The target is a tetratricopeptide repeat protein from Actinomycetes.

Target sequence: MPTIYSATPVCSWRADLARAIPLYEATLSDFERVLGADHPHTLTCRNNLAYAYETAGDLGRAIPLFEATLAERERVLGPDHPSTLTSRNNLACAYRAAGDLSRAIPLYEATVSDCERVLGLHHPTTQVVQENLKAAIRRTQPGQRGRVDG

Starting antibody Fv, each chain numbered sequentially: VH: EVQLQQSGPGLVKPSQTLSLTCAISGDPSSDGIVLWNWIRQSPSRGLEWLGRTFYYEIWFNDYAVSVKSRITINPDTSKNQFSLQLNSVTPEDTAVYYCARLVLKLIDFSLRLQSVVWGQGTMVTVSS VL: QAVVTQPASVSGSPGQSITISCTGTSSDVRLMNYVSWYQQHPGKAPKLIIYEVSKRPSGISYRFSGSKSGNTASLTISGLQAEDEANYYCSSLPTDKSFGGGTKVTVL

Structure prediction before any mutation:
């Protein structure tokens, strides 16, 4: 829900992430070998693998991949490119999932501001990031901690 | 079908810039990843990949380390062409130069070669 | 950077079968799952004759076959003919980014 996906939809086999993760790992390795680590398609594959790790609850592997993807997209595409903005949202989502609201909230705030400027207030991506920021702020409020999402 | 036709001078003096053009004709459309390459061949080095250009939202380049400081590959979509410039040439740059179009698709989580089309080749001699 | 190696030359008599090896230098044997072979006659552009180890493009003779074992791919030319005299190149990538040094085939 909170993470914006920039590539092929996640497999309908969410309960079988163990099978999906090795396939994404093989795909990423193949793209790195053939196209290079900073190729746009390779970066999309890295984002998908990071998302698979996040979905499996392995934030220790997800966060470094989201950080690396963001860094390369900023370098190659620039800070205002829609794919770069998507990477900023996804990293913020991973920080929030890890409970690191001190990093998540500032990143969401900066990303909302840039999405509003670049994509417009009514763009679907802008609206997703706005809702993600609101959700992260609610988790800092008394009485909201530990609530099960439903 | 895609066809590639090369043009450019066959004789270049040392220290000058080698410039070649590859013209694209036919139906270049594809649902795959399309890579536009320059490759050269000499008796002493065999086939040597020099670099490529490709489009993904914008145009990107990828150059062989051995020539990275001297090479530029430019697309020209208005003329359906892409070019090679190699600066500061020496006699060691004497070779037959080829342009090539490669198409790859992601199939079963692997990049698979779908198509290879070569230009006819251009012999370039670097001599004073 | 992944590199493949080939013998400099192979020879055979008409009607014989010959085999050209292509050995990867990387420990990742998966690189050899996508070996392509190119035939090149003098003065001509290379021609793709085998891709993905063993697949033939349309129009390529069944006399050309490919295989691999571990980190080594092989091109076999059966029923050797005079027109098979050419240079043969392998590449371990689906792109032409990394080529072997080439093998000159001589028909005796």

The structures here are predicted, and every verdict on binding is computed from them rather than measured.

The first mutant carries heavy-chain Y56K, in CDR-H2. The starting design has no reliable placement on the target, so Y56 has no contacts to assign. The way I see it, Y56K is a predicted loss for binding. The mutant cannot be placed either, which leaves no structural explanation for the cost of trading a ring for a positive charge.

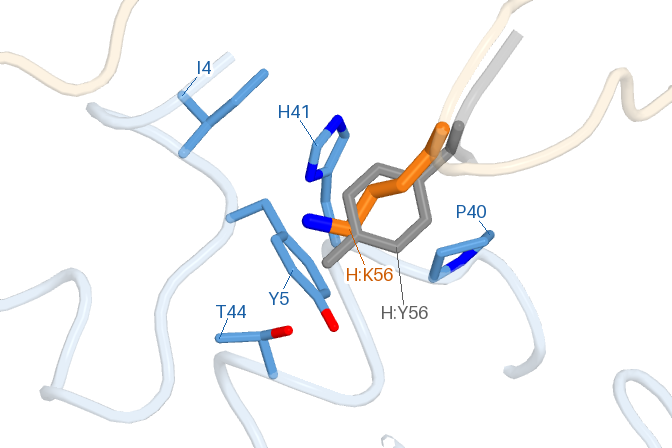
Heavy-chain Y56K, with the old side chain in gray, the new one in orange, and target residues including P40, H41 and T44 in blue. Each close-up shows one of several predicted models, with close polar atoms joined by dashes; some don't hold up in repeat predictions, and the text doesn't count them.

Next come heavy-chain Y56D and, in CDR-L1, light-chain L31Y. Neither old residue has a known partner. With this pair, the binder may well bind the target less avidly, going by the prediction. The complex remains uncertain, and I cannot separate the effect of the acid from that of the new ring.

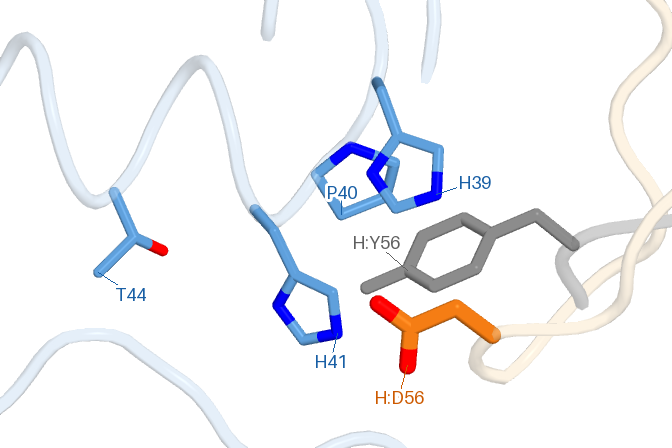
Heavy-chain Y56D, shown with target H39, P40, H41 and T44.

Light-chain Y34K replaces a CDR-L1 tyrosine, also without assignable contacts, with a flexible cation. Predicted interface score for Y34K against the target: likely better than that of the incumbent, the best design so far. The antibody now takes a definite position, with light-chain K34 forming a salt bridge to target D30. I infer that the charge pair helps anchor it to this helix. Y34K is carried forward.

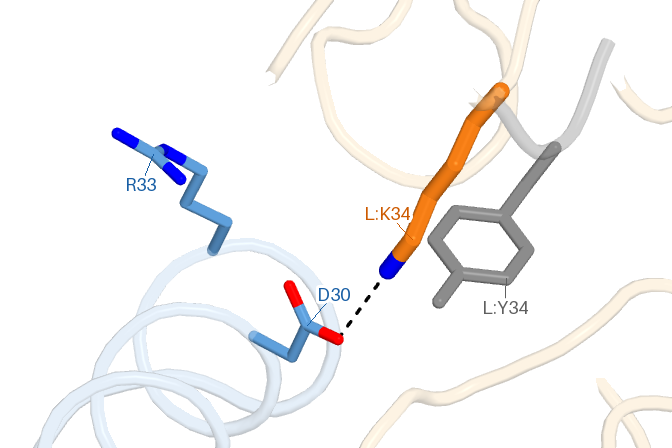
Light-chain Y34K, shown with target D30 and R33.

Light-chain L31H and K34Y change CDR-L1 together. In the incumbent, L31 rests against target R33 and K34 pairs with target D30. Scored the pair. Predicted verdict: loss. The binding position becomes uncertain again. Restoring the tyrosine removes the salt bridge, a plausible cause, though a histidine may also suit target R33 less well than leucine does.

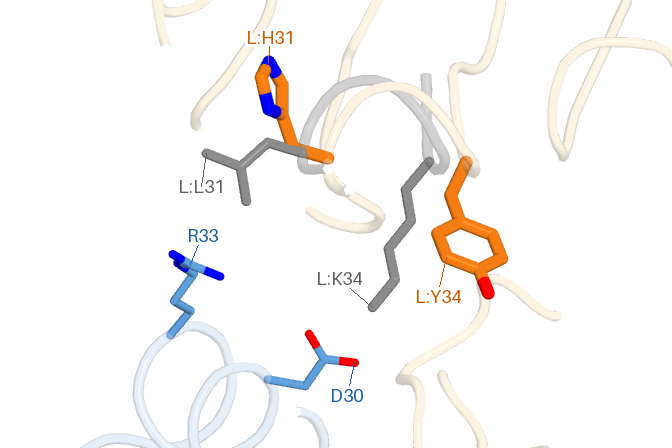
Light-chain L31H and K34Y laid onto the earlier design's pose, with target D30 and R33.

Heavy-chain I33F, in CDR-H1, comes with heavy-chain L104M, in CDR-H3. I33 lies against target L35, and L104 against target V34. As I read the prediction, the pair is a loss for binding. F33 reaches target F31, L35 and H41, but M104 only grazes target V34, and heavy-chain L35 loses its packing on that valine. Looser contact there may outweigh the ring's wider reach, although neither substitution is tested alone.

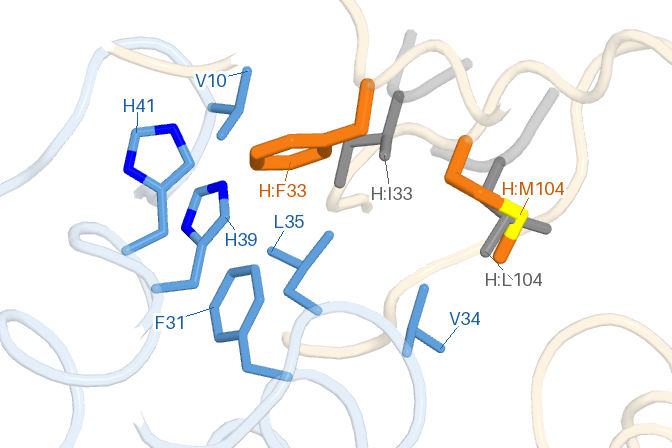
Heavy-chain I33F and L104M, with target residues including F31, V34, L35 and H41.

Heavy-chain F109G removes a CDR-H3 side chain. The F109 ring contacts target L23, while its backbone hydrogen-bonds to target T27. With F109G, the binder is expected to hold the target less avidly. No dependable complex emerges. Glycine offers no side-chain packing and makes a loop more flexible, and either effect could be responsible.

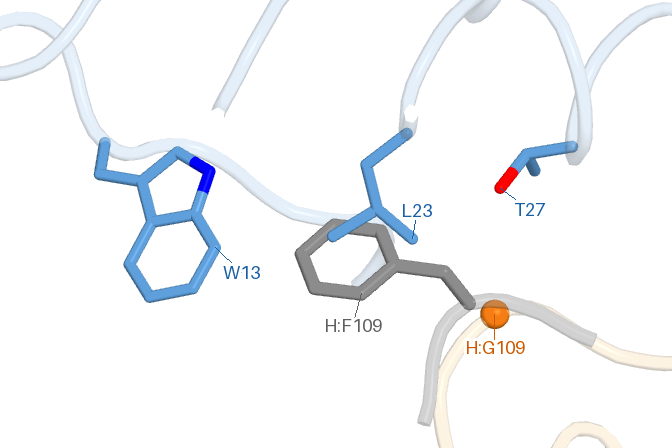
Heavy-chain F109G, shown with target W13, L23 and T27.

Heavy-chain L35V shortens a CDR-H1 leucine that sits against target V34. Computed interface score for L35V: likely far worse than the incumbent's. The antibody no longer settles convincingly on the target. Valine is still hydrophobic, so I suspect shape: a shorter, β-branched side chain may fall short of the target or support the neighbouring loops poorly.

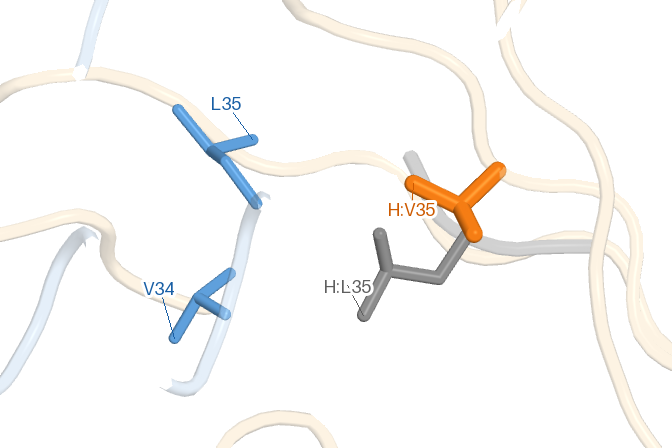
Heavy-chain L35V, shown with target V34 and L35.

Heavy-chain L104A and F109Q both fall in CDR-H3. L104 touches target V34, and F109 has its contact with target L23 and its backbone bond to T27. Scored both together. Computed verdict: large loss. The mutant's placement is too uncertain to read contacts from. Giving up two bulky hydrophobic groups probably strips useful packing from the loop, but the share of each is unknown.

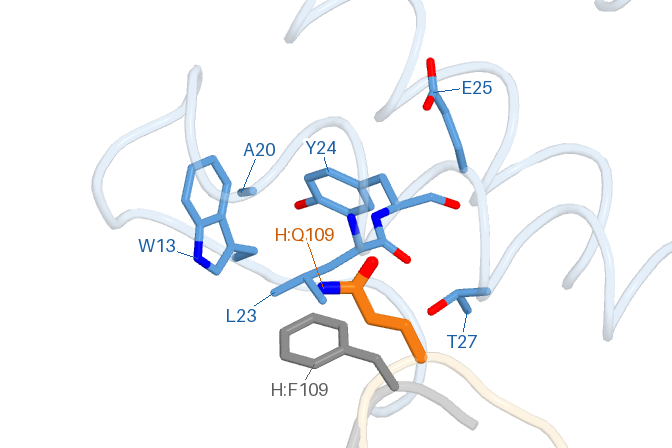
Heavy-chain F109Q laid onto the earlier design's pose, with target residues including L23, Y24 and T27.

Heavy-chain Y56E is paired with light-chain T95L, in CDR-L3. Y56 lies across target H39, P40 and H41, while T95 just brushes target R33 and V34. To my eye, the combination is a predicted loss for binding. It yields no trustworthy arrangement. Lysine, aspartate and glutamate at heavy-chain position 56 have now all appeared in losing mutants, which suggests a preference for the ring, though only lysine is tested alone.

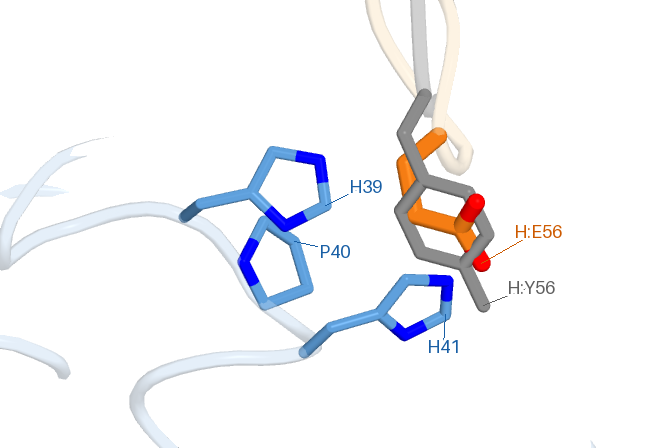
Heavy-chain Y56E, shown with target H39, P40 and H41.

Light-chain T95N, on its own, replaces the same threonine at the fringe of target R33 and V34. With T95N, the modelled binder may well bind the target more avidly. N95 makes a hydrogen bond to target D30. The amide reaches farther than threonine's hydroxyl, which presumably lets it donate to the carboxylate. T95N joins Y34K in the incumbent.

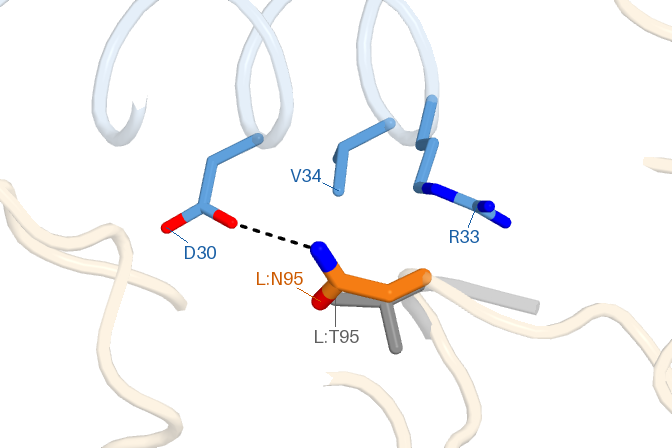
Light-chain T95N, shown with target D30, R33 and V34.

Heavy-chain S110N puts an amide in place of a CDR-H3 serine that hydrogen-bonds to target D30. Predicted interface score for S110N: likely much worse than that of the incumbent. N110 finds no consistent partner on the target, and light-chain P94 loses its contact with target V34. The small hydroxyl seems to fit a geometry that the longer side chain cannot reproduce.

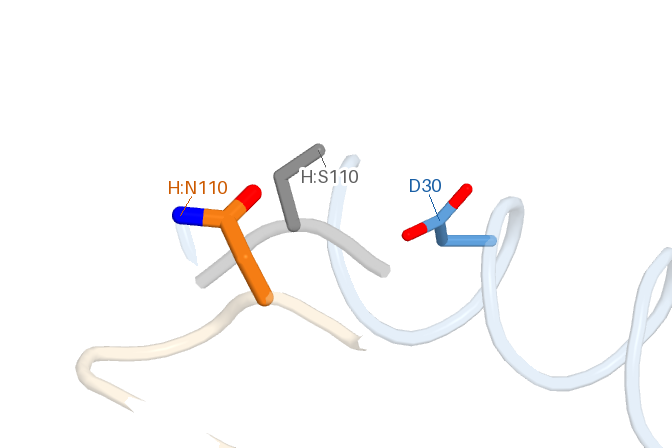
Heavy-chain S110N, shown with target D30.

Heavy-chain R52T changes a CDR-H2 arginine that donates a hydrogen bond to the backbone of target V34. The way I see it, R52T is a large loss for predicted binding. The mutant has no well-defined position on the target. Threonine is probably too short to make the same bond, and it also lacks arginine's charge and bulk.

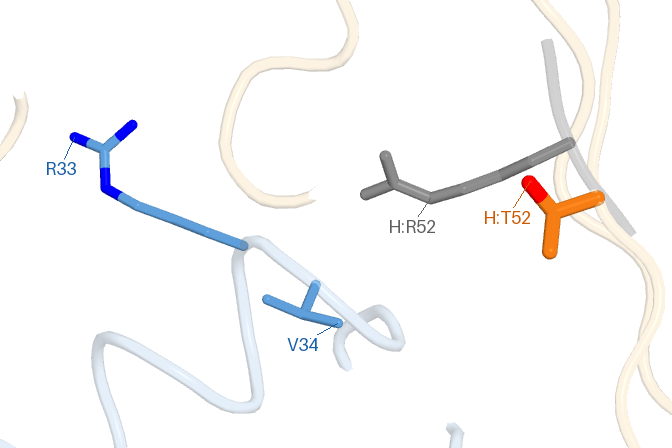
Heavy-chain R52T, shown with target R33 and V34.

Heavy-chain L35D brings an acid to a position whose leucine now only skims target V34. With L35D, the binder may well bind far less avidly, according to the computation. The antibody shifts, and D35 makes only glancing contact with target L35 and H39. Heavy-chain I33 gains target H41, and heavy-chain R52 packs against target L35 and bonds to its backbone. Meanwhile, heavy-chain F54, Y56 and L111 lose their packing on target L35, H39 and D30, respectively. Since valine also fares badly here, I infer that leucine's shape helps organize the binding surface.

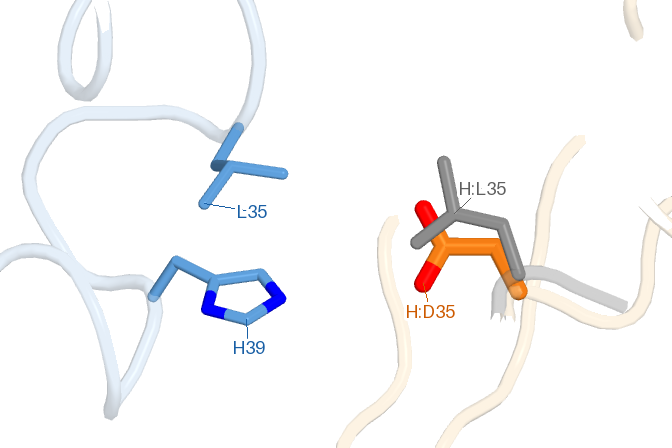
Heavy-chain L35D, with the old binder laid onto the new pose and target L35 and H39 drawn.

Heavy-chain F109L exchanges an aromatic side chain for an aliphatic one. F109 currently touches target L23 and Y24, with its backbone bonded to T27. Scored F109L. Predicted verdict: large loss. L109 keeps all these contacts and adds packing on target T27, while heavy-chain L111 stops packing against target D30. The contacts do not explain so large a drop; the ring's size or flatness may matter.

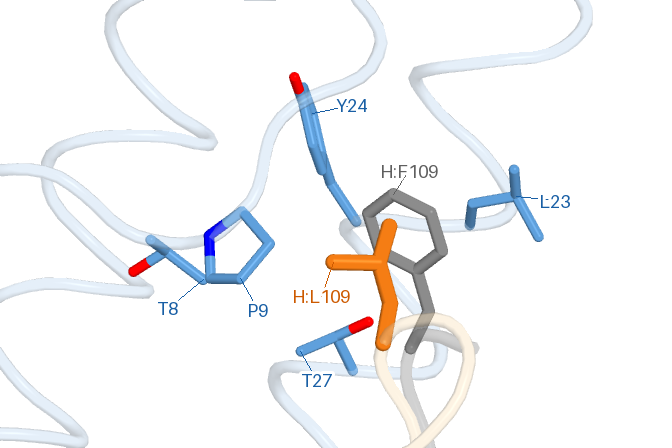
Heavy-chain F109L, with target residues including L23, Y24 and T27.

Heavy-chain L111V trims a CDR-H3 leucine that nestles against target D30, F31 and V34 and bonds to D30 through its backbone. Computed interface score for L111V: likely about equal to the incumbent's. V111 retains those contacts as the antibody shifts. Heavy-chain I33 picks up target H41, heavy-chain F54 moves from target L35 to P40, and heavy-chain Y56 trades packing on target H39 for a hydrogen bond to T44. Heavy-chain R52 loses its bond to target V34. These changes may roughly cancel, and the incumbent keeps L111.

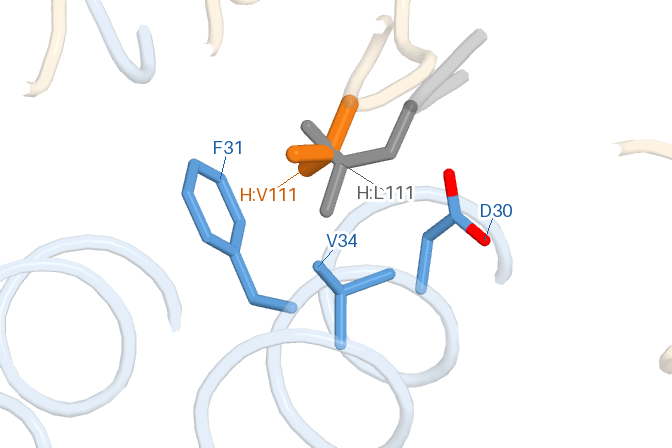
Heavy-chain L111V, shown with target D30, F31 and V34.

Heavy-chain F54D and F60Y make two CDR-H2 positions more polar. F54 contacts target L35 and H39, and F60 lies along target D38, H39 and P40. As I see it, the pair is a large predicted gain for binding. D54 touches and hydrogen-bonds to target H39, while Y60 keeps the ring's contacts and adds a hydrogen bond to target D38. The antibody shifts: heavy-chain I33 leaves target L35 for V10 and H41, and heavy-chain E57 gains target P40. Heavy-chain Y56 and L111 lose their packing on target H39 and D38's helical neighbour D30, respectively. Polar partners plausibly suit this target loop, but neither substitution can be credited alone. Both are kept.

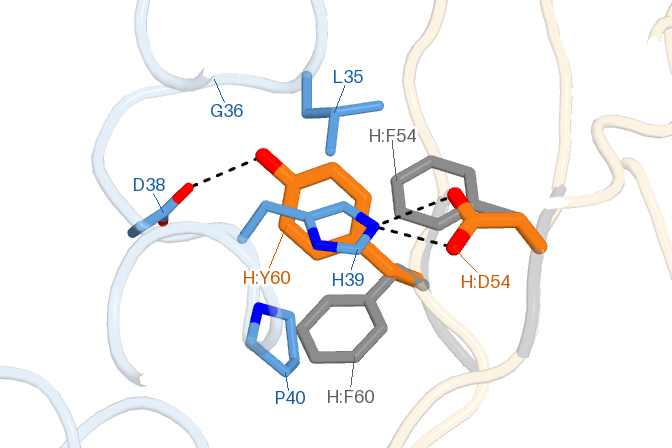
Heavy-chain F54D and F60Y, with the old binder laid onto the new pose and target residues including D38, H39 and P40.

The best design overall combines light-chain Y34K and T95N with heavy-chain F54D and F60Y. Its modelled interface is confident, and it is predicted to bind far better than the starting antibody.

Final sequence: VH: EVQLQQSGPGLVKPSQTLSLTCAISGDPSSDGIVLWNWIRQSPSRGLEWLGRTDYYEIWYNDYAVSVKSRITINPDTSKNQFSLQLNSVTPEDTAVYYCARLVLKLIDFSLRLQSVVWGQGTMVTVSS VL: QAVVTQPASVSGSPGQSITISCTGTSSDVRLMNKVSWYQQHPGKAPKLIIYEVSKRPSGISYRFSGSKSGNTASLTISGLQAEDEANYYCSSLPNDKSFGGGTKVTVL

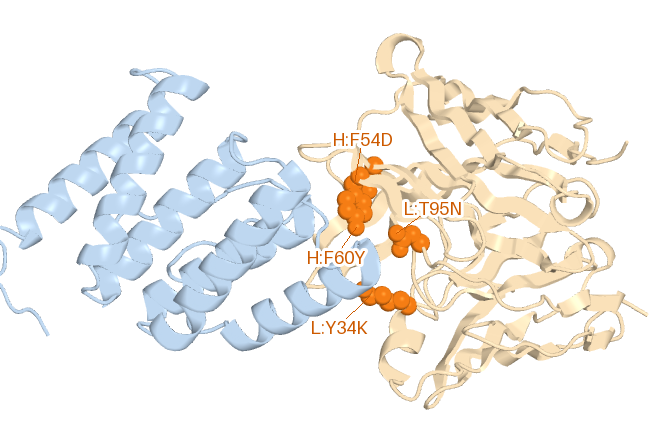
The whole final complex, with the target in pale blue, the binder in pale orange and the side chains that differ from the start as orange spheres.

The predictions favor a binder that surrounds target D30 with polar partners: a cation at light-chain 34, a small hydroxyl at heavy-chain 110 and the backbone of heavy-chain 111. Asparagine at light-chain 95 also helps when introduced, although its bond to target D30 is not among the final contacts.

Along the same target helix, they favor hydrophobic packing: heavy-chain F109 on L23 and Y24, heavy-chain L106 on T27 and F31, and leucine or valine at heavy-chain 111 on F31 and V34. Light-chain L31 covers target R33, and heavy-chain R52 supplies a long donor to the backbone of target V34. For the target stretch from D38 to H41, they favor rings combined with hydrogen bonding, as in heavy-chain Y56 and the D54 and Y60 pair. Heavy-chain I33, E57 and I58 extend the interface toward target V10, L77, H81 and S83.

The predictions argue against removing the ring at heavy-chain 109, swapping heavy-chain S110 for a longer amide, shortening heavy-chain R52 or, less certainly, placing a charge at heavy-chain 56. They also favor leaving heavy-chain L35 intact, however little of the target it touches.